Tuning a minibinder against a BRCT domain-containing protein

The target was a BRCT domain-containing protein from Nitrosomonas sp.: MGYEGNDKAVLRSIENRKKTKHIQTLLGICSGIIADNEINEHEMRFLSAWLSEDKHKSVINNWPGNVIADRVRNILKDGIITAEEKTHLLETLKQITGNYFAETGSVQNEILGIDFSYTEVIFSGMHFCFTGEFIYGPRKKCNWIIEDLGGIPLDRITKKLDYLVVGNNTSPEWTHESYGNKIEQALEYRNKYTLPDIISEQQWIQAIKHLTMQNQS

The starting design was a 66-residue minibinder: SIEFRPDWTPEELLEYLREIIDELEEQGEFTAFVAGQLRFRTFKYRKGMDEALQKKVTDAIESRLQ

The two are predicted to dock like this:
């Protein structure tokens, strides 16, 4: 009994490492594509071919590979590639690789392909989970401010979770273990159980600022 | 910067890639991310690769990943 459970855990760990390597390879390809701030049909077809390889199935079924795959497929499906489609894909690749933030200091949430909740953020008594890299600071600082505001930080997605907060600083180094998995789990839970709300770092920071401005008086 | 000459034979291209990977491995810098960059740069800057050579390039790079 224990040996069978250990074998399954080892196999799952091996599969996760393969998925991480493939995601990192994808991000390396995307980084190369965006390097000259242009994307042409030849490069899109290279990316499409890569995404279509059987061994990359787990990448294209999960974030961020699914967003990239869907957009490339939609652009190429009718054989007509518009300047707007090229620009949108280029911005998508820049945001997923972290280059858009490095160039502009901002993140376009809609381009990331995450269906963020539009909701007021309440802290006291609420459970928060964080994923990704944060401009606000390291995870310890994020947990501290949550606790100071009466919230409860969680290190994983559970049914208790009220908010998943997605960091604005998208770096290739953070995508290999938990970032995409937490987003996929949170989306699944929200669809099934109505919670958690999925919010951006920008929404979260604005809610912190609003609360602290009220407390100054 | 890395230059890919169009007059290289497939063997010369593959040897060049192996040399780059050897240097990256010595520096501890040959990661899956870098492998993706290298595969794309080879595709972009070495014109006229047929499917057989593209497969050989892919295999040469990916066989070196741990």
């Amino acid at each position: 009994m224990g040996y069978e459970g250990n074998d399954k855990a080892v196999l799952r760990s091996i599969e996760n490492r393969k998925k991480t390597k493939h995601i990192q390879t994808l991000l390396g390809i995307c980084s190369g594509i965006i390097a000259d701030n242009e994307i042409n049909e030849h490069e899109m077809r290279f990316l499409s071919a890569w995404l279509s390889e059987d061994k990359h199935k787990s990448v294209i079924n999960n974030w961020p590979g699914n967003v990239i795959a869907d957009r490339v497929r939609n652009i190429l499906k009718d054989g007509i590639i518009t300047a707007e489609e090229k620009t949108h894909l280029l911005e998508t690749l820049k945001q997923i690789t972290g280059n858009y933030f490095a160039e502009t200091g901002s993140v376009q949430n809609e381009i990331l392909g995450i269906d963020f909740s539009y909701t007021e953020v309440i802290f006291s008594g609420m459970h928060f989970c964080f994923t990704g890299e944060f401009i606000y600071g390291p995870r310890k600082k994020c947990n501290w401010i949550i606790e100071d505001l009466g919230g409860i930080p969680l290190d994983r997605i559970t049914k208790k979770l009220d908010y998943l907060v997605v960091g604005n600083n998208t770096s290739p180094e953070w995508t290999h273990e938990s970032y995409g998995n937490k987003i996929e789990q949170a989306l699944e839970y929200r669809n099934k159980y109505t919670l958690p709300d999925i919010i951006s770092e920008q929404q979260w920071i604005q809610a912190i600022k609003h609360l602290t401005m009220q407390n100054q008086s | 910067s890395i230059e890919f000459r169009p007059d290289w034979t497939p063997e010369e291209l593959l040897e060049y890639l192996r040399e780059i990977i050897d240097e990256l491995e010595e520096q501890g810098e040959f990661t899956a991310f870098v492998a993706g960059q290298l595969r794309f740069r080879t595709f972009k800057y070495r014109k006229g690769m047929d499917e057989a050579l593209q497969k050989k390039v892919t295999d040469a790079i990916e066989s070196r990943l741990q």

The site was a mostly helical patch of the target, met chiefly by the binder's second helix. Binder Phe33 lay against target Leu27, Gly28, Ser31 and Pro172, binder Phe40 against Ile29, Gly32, Ile33, Glu43 and Phe46, and binder Phe43 against His42 and Phe46. Salt bridges joined binder Arg39 to target Glu53, binder Lys44 to Asp36 and Glu43, and binder Glu62 to Lys55.

All structures and outcomes described here were computed, not measured. Each step mutated the current lead, initially the starting design, and was compared with it.

The first step, Gln37→Glu in the second helix, decreased predicted affinity. Both side chains rested on target Gly28, although binder Phe33 lost touch with target Pro172. A negative charge with no partner may be costly beside this glycine, but the contacts offered no clear explanation. The mutation was dropped.

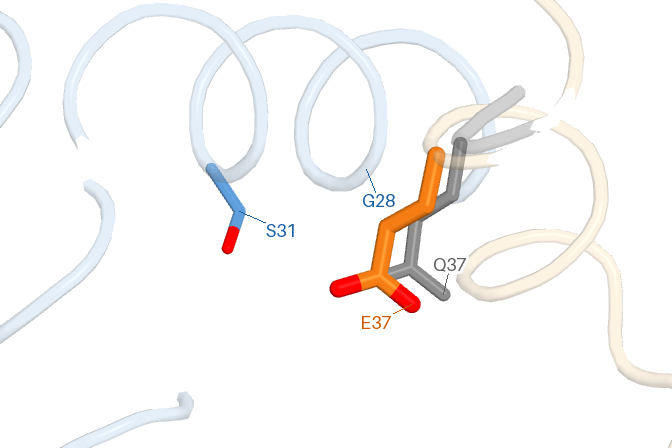
Gln37→Glu near target Gly28 and Ser31, with the old side chain in gray, the new one in orange and target residues in blue. These views use one predicted model apiece and draw its polar contacts as dashes; the text follows the consensus of the predictions, so the two can differ.

With Gln37→His + Glu62→Met, the modelled interface deteriorated sharply, and the binder could no longer be placed reliably. Methionine could not have kept the salt bridge from Glu62, in the third helix, to target Lys55, and histidine brought a rigid ring to the position facing target Gly28. Either could have been responsible, and neither was kept.

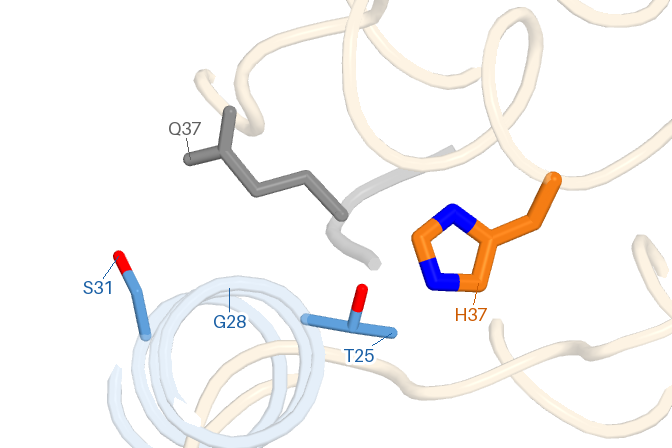
Gln37→His near target Thr25, Gly28 and Ser31, with the variant laid onto the earlier design's pose.

Phe33→Glu + Gln37→Asn caused a large fall in predicted affinity, again with no dependable binding arrangement. The Phe33 ring had covered target Leu27 and Gly28, a nonpolar surface that probably suits a carboxylate poorly. The shorter side chain at binder position 37 may also have contributed. The starting design remained the current lead.

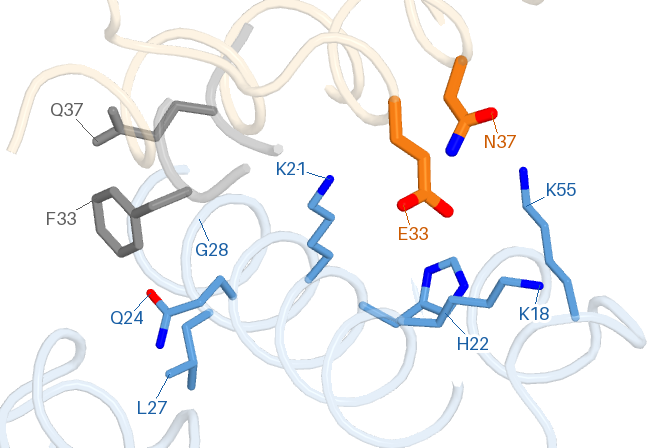
Phe33→Glu + Gln37→Asn laid onto the earlier design's pose, near target residues including Gln24, Leu27 and Gly28.

Predicted affinity fell steeply with Phe40→Leu. Leucine still reached target Ile29, Gly32, Ile33 and Phe46 but missed Glu43, while binder Phe33 exchanged target Pro172 for Phe101. Since most contacts survived, the result suggested that hydrophobicity alone was insufficient, and that a broad, flat ring filled the space over target Gly32 better. Leucine was discarded.

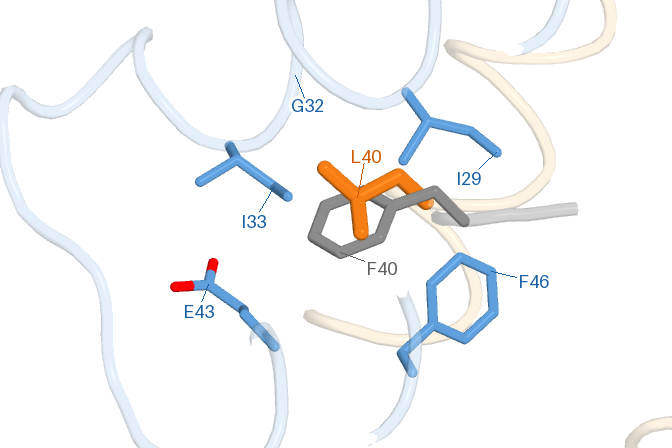
Phe40→Leu among target Ile29, Gly32, Ile33, Glu43 and Phe46.

At the same position, Phe40→Tyr improved the modelled interface. The ring stayed on target Gly32 and Ile33, gave up Ile29 and Phe46, and formed a hydrogen bond to Glu43, which lost its salt bridge to binder Lys44. Elsewhere, binder Phe43 gained contact with target Glu43, binder Thr58 hydrogen-bonded to target Glu53, and binder Phe33 left target Pro172. Tyrosine can offer a hydroxyl to an acid while preserving aromatic packing, though the gain could also have come from these wider adjustments. This variant became the current lead.

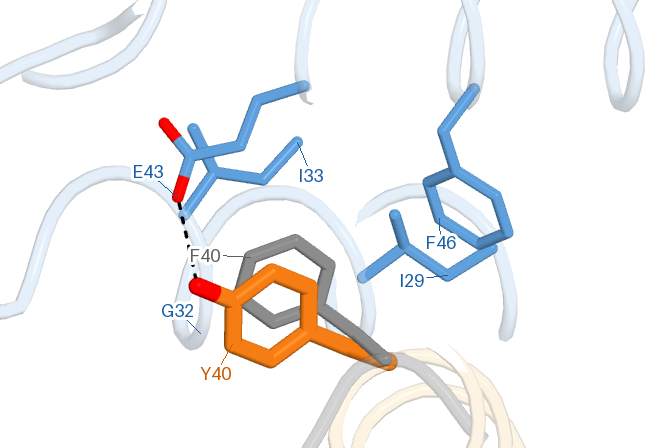
Phe40→Tyr with target Ile29, Gly32, Ile33, Glu43 and Phe46.

Next, Arg39→Ile + Lys47→Ala raised predicted affinity. In the current lead, Arg39 had been lying against target Ile29 and Phe46 without its original salt bridge, and isoleucine retained only the Phe46 contact. Binder position 47, in a loop, had no consistent partner before or after. In the binder's third helix, Glu51 now met target Ala49, and Gln54 settled against target Phe46 and hydrogen-bonded to its backbone, while Thr58 let go of target Glu53. Replacing an unpaired charge with a hydrocarbon beside an aromatic ring plausibly helped, but the two mutations were not separated. Both were carried forward in the new lead.

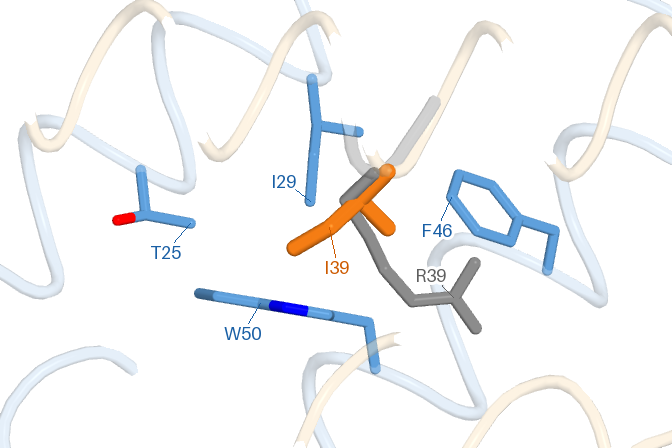
Arg39→Ile near target Thr25, Ile29, Phe46 and Trp50.

Gly36→Leu made the modelled interface deteriorate severely, leaving no credible placement for the binder. This glycine in the second helix had only grazed target Thr25, Gly28 and Ile29. Its lack of a side chain probably let the helices approach closely, with no room for leucine. A residue with little contact can still matter, and glycine stayed.

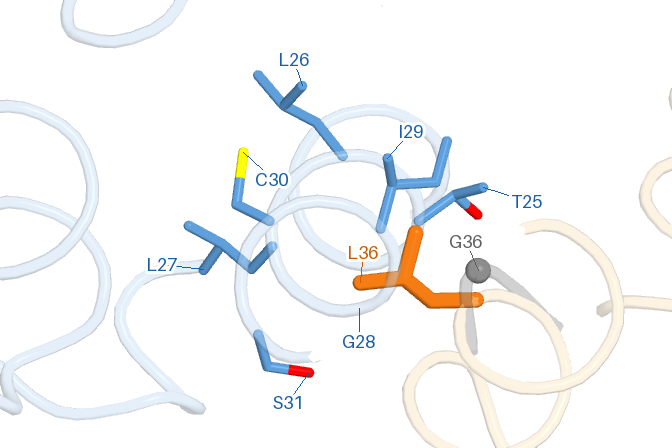
Gly36→Leu laid onto the earlier design's pose, facing the target stretch from Thr25 to Ser31.

Reversing a charge with Glu62→Arg decreased predicted affinity. In the current lead, the glutamate hydrogen-bonded to target Trp50 and His56 and paired with Lys55. Arginine kept a bond to His56 and found a salt bridge to target Glu53, but it lost Trp50 and put a positive charge beside Lys55. Binder Lys44 also parted from target Asp36. The new ion pair apparently could not repay these losses, so glutamate was retained.

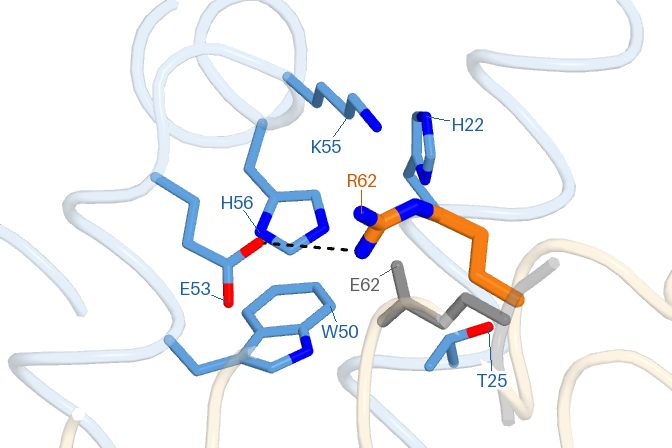
Glu62→Arg near target Trp50, Glu53, Lys55 and His56.

Predicted affinity also fell after Phe33→Met + Gln54→Lys. Methionine held target Leu27 and Gly28 and traded Ser31 for Pro172. Lysine only brushed target Phe46, losing the glutamine's hydrogen bond to that backbone, and the backbone of binder Ala32 lost its bond to target Thr25. Both ends of the interface seemed to loosen, so neither mutation could be singled out, and both were set aside.

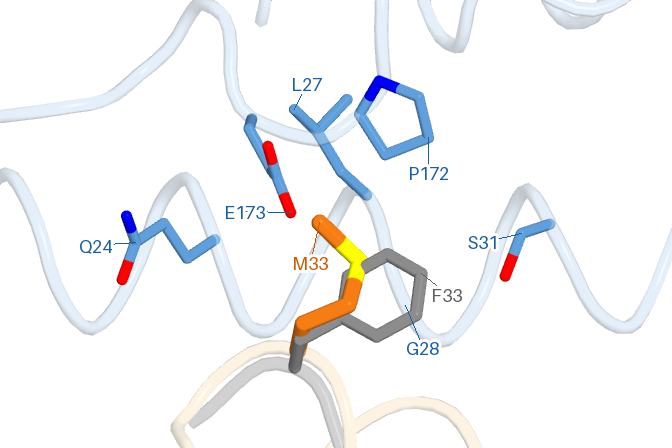
Phe33→Met near target Leu27, Gly28, Ser31 and Pro172.

Gln37→Leu + Leu65→Glu left predicted affinity essentially unchanged. Leu37 added target Ser31 to the existing Gly28 contact. Near the binder's C-terminus, Leu65 had hardly reached target Lys21 and Thr25, whereas glutamate hydrogen-bonded to Thr25. Extra contacts thus brought no net benefit, whether both mutations were neutral or one offset the other. The current lead stood.

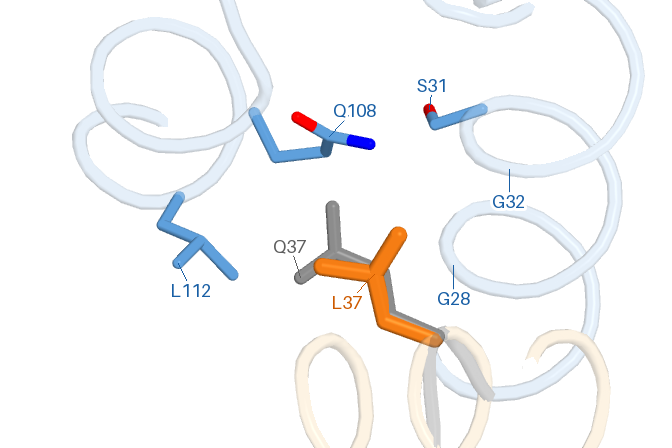
Gln37→Leu near target Gly28, Ser31 and Gly32, with the old binder laid onto the new pose.

The modelled interface held about level with Phe43→Tyr. Phenylalanine had rested on target His42, Glu43 and Phe46, and tyrosine packed against the latter two while hydrogen-bonding to the backbone of His42 and Glu43. Binder Lys55 gained a salt bridge to target Glu53, but binder Gln54 lost its bond to the target Phe46 backbone and binder Glu51 left target Ala49. The gains and losses may have balanced, and tyrosine was not adopted.

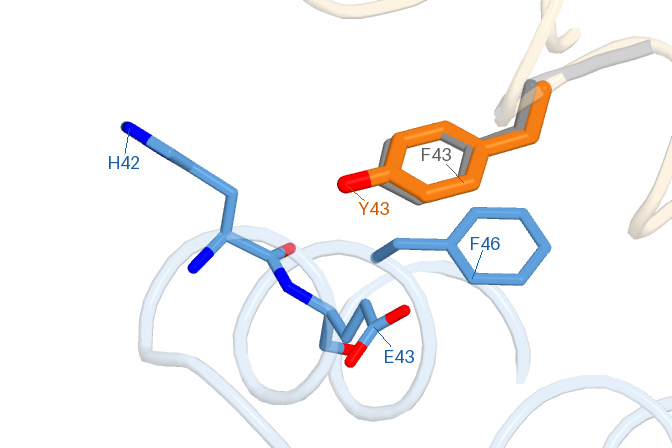
Phe43→Tyr beside target His42, Glu43 and Phe46.

A larger ring, Phe43→Trp, made no appreciable difference to predicted affinity. Tryptophan touched the same three target residues as phenylalanine. Binder Gln37 gained a hydrogen bond to target Ser31, while binder Lys44 lost its salt bridge to target Asp36. The position appeared to accept extra aromatic bulk without rewarding it, and phenylalanine remained.

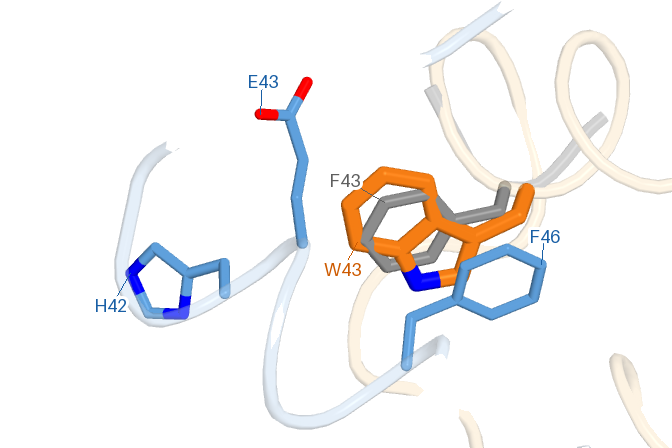
Phe43→Trp beside target His42, Glu43 and Phe46.

Under Phe43→Met + Gln54→Trp, the modelled interface deteriorated. Methionine preserved the contacts with target His42, Glu43 and Phe46. Tryptophan lay against target Phe46 but did not bond to its backbone as glutamine had. The bridge from binder Lys44 to target Asp36 disappeared, and binder Glu62 sat near the like charge of target Glu53. Both Gln54 replacements had now lost the backbone bond, which hinted at its value, but neither was tested alone and the Phe43→Tyr variant had lost it without a net cost. The pair was rejected.

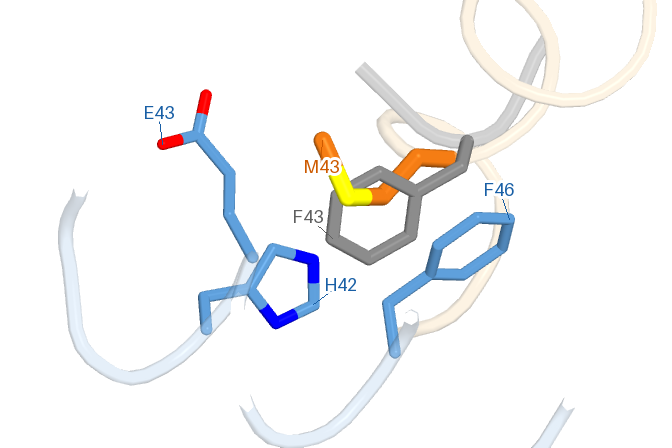
Phe43→Met beside target His42, Glu43 and Phe46.

Phe43→His + Glu62→Tyr produced a large decrease in predicted affinity. The smaller, more polar histidine touched only target Phe46. Tyrosine kept a hydrogen bond to target Trp50 but lost Lys55 and His56. Binder Ile39 also shifted from target Phe46 to Ile29, and binder Lys44 lost target Asp36. The fall fitted a need for an acid at binder position 62, although histidine may have shared the cost. Neither mutation was kept.

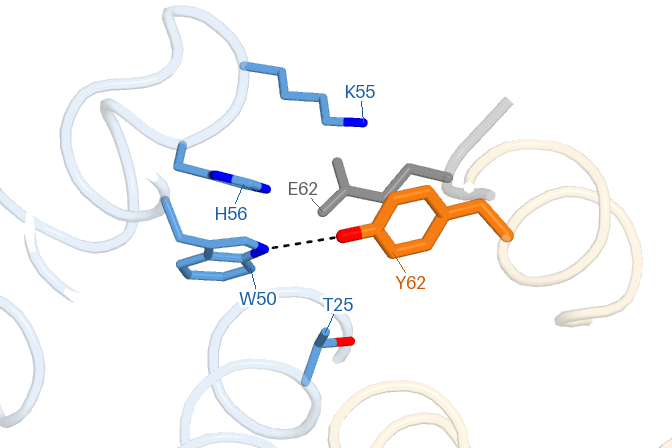
Glu62→Tyr near target Thr25, Trp50, Lys55 and His56.

The reversion Tyr40→Phe left predicted affinity about where it was. Phenylalanine lost the hydrogen bond to target Glu43, kept the packing on Gly32, Ile33 and Glu43, and regained Phe46. Tyrosine's earlier advantage therefore did not reappear in this background, suggesting that the ring mattered more than the hydroxyl. The current lead kept Tyr40.

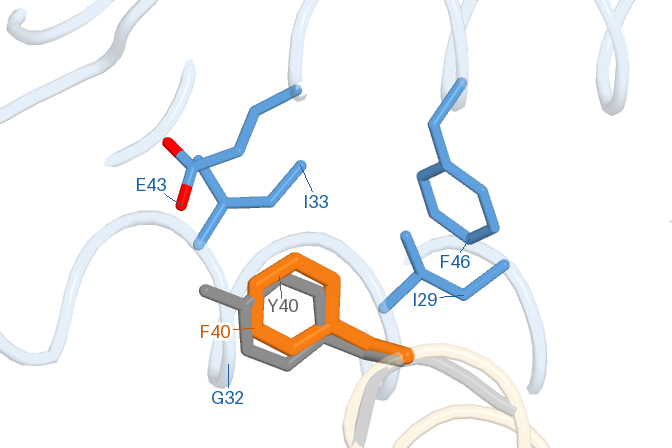
Tyr40→Phe among target Ile29, Gly32, Ile33, Glu43 and Phe46.

The best design overall carried Arg39→Ile + Phe40→Tyr + Lys47→Ala, with a confidently modelled interface and a predicted affinity far above that of the start: SIEFRPDWTPEELLEYLREIIDELEEQGEFTAFVAGQLIYRTFKYRAGMDEALQKKVTDAIESRLQ

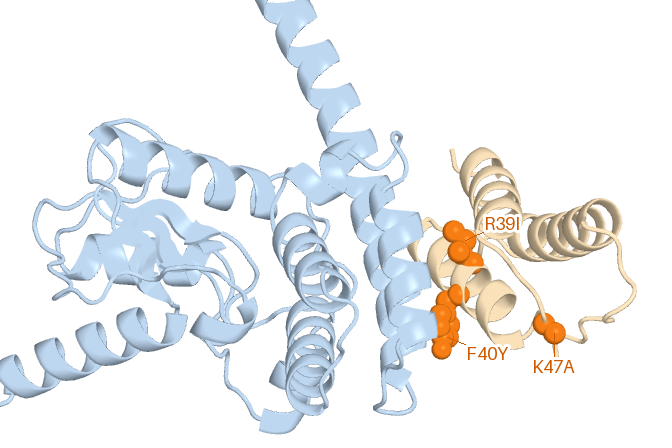
The whole final complex, with the target in pale blue, the binder in pale orange and the side chains that differ from the start as orange spheres.

For this target, the predictions favor a closely fitting helix with aromatic side chains along its binding face. Binder position 40 wants phenylalanine or tyrosine over target Gly32 and Ile33, and position 43 accepts phenylalanine, tyrosine or tryptophan against His42, Glu43 and Phe46. Glycine suits binder position 36. The models also support Phe33 over target Leu27 and Gly28, and Ile39 and Gln54 beside target Phe46, with Ala47 in the loop, though these were changed only in pairs. On the polar side, they favor binder Glu62 among target Trp50, Lys55 and His56.

The predictions argue against bulk at binder position 36, leucine at 40, glutamate at 37 and a positive charge at 62. They also suggest that an added hydrogen bond or salt bridge is worth little unless the packing and charge pairs around it survive.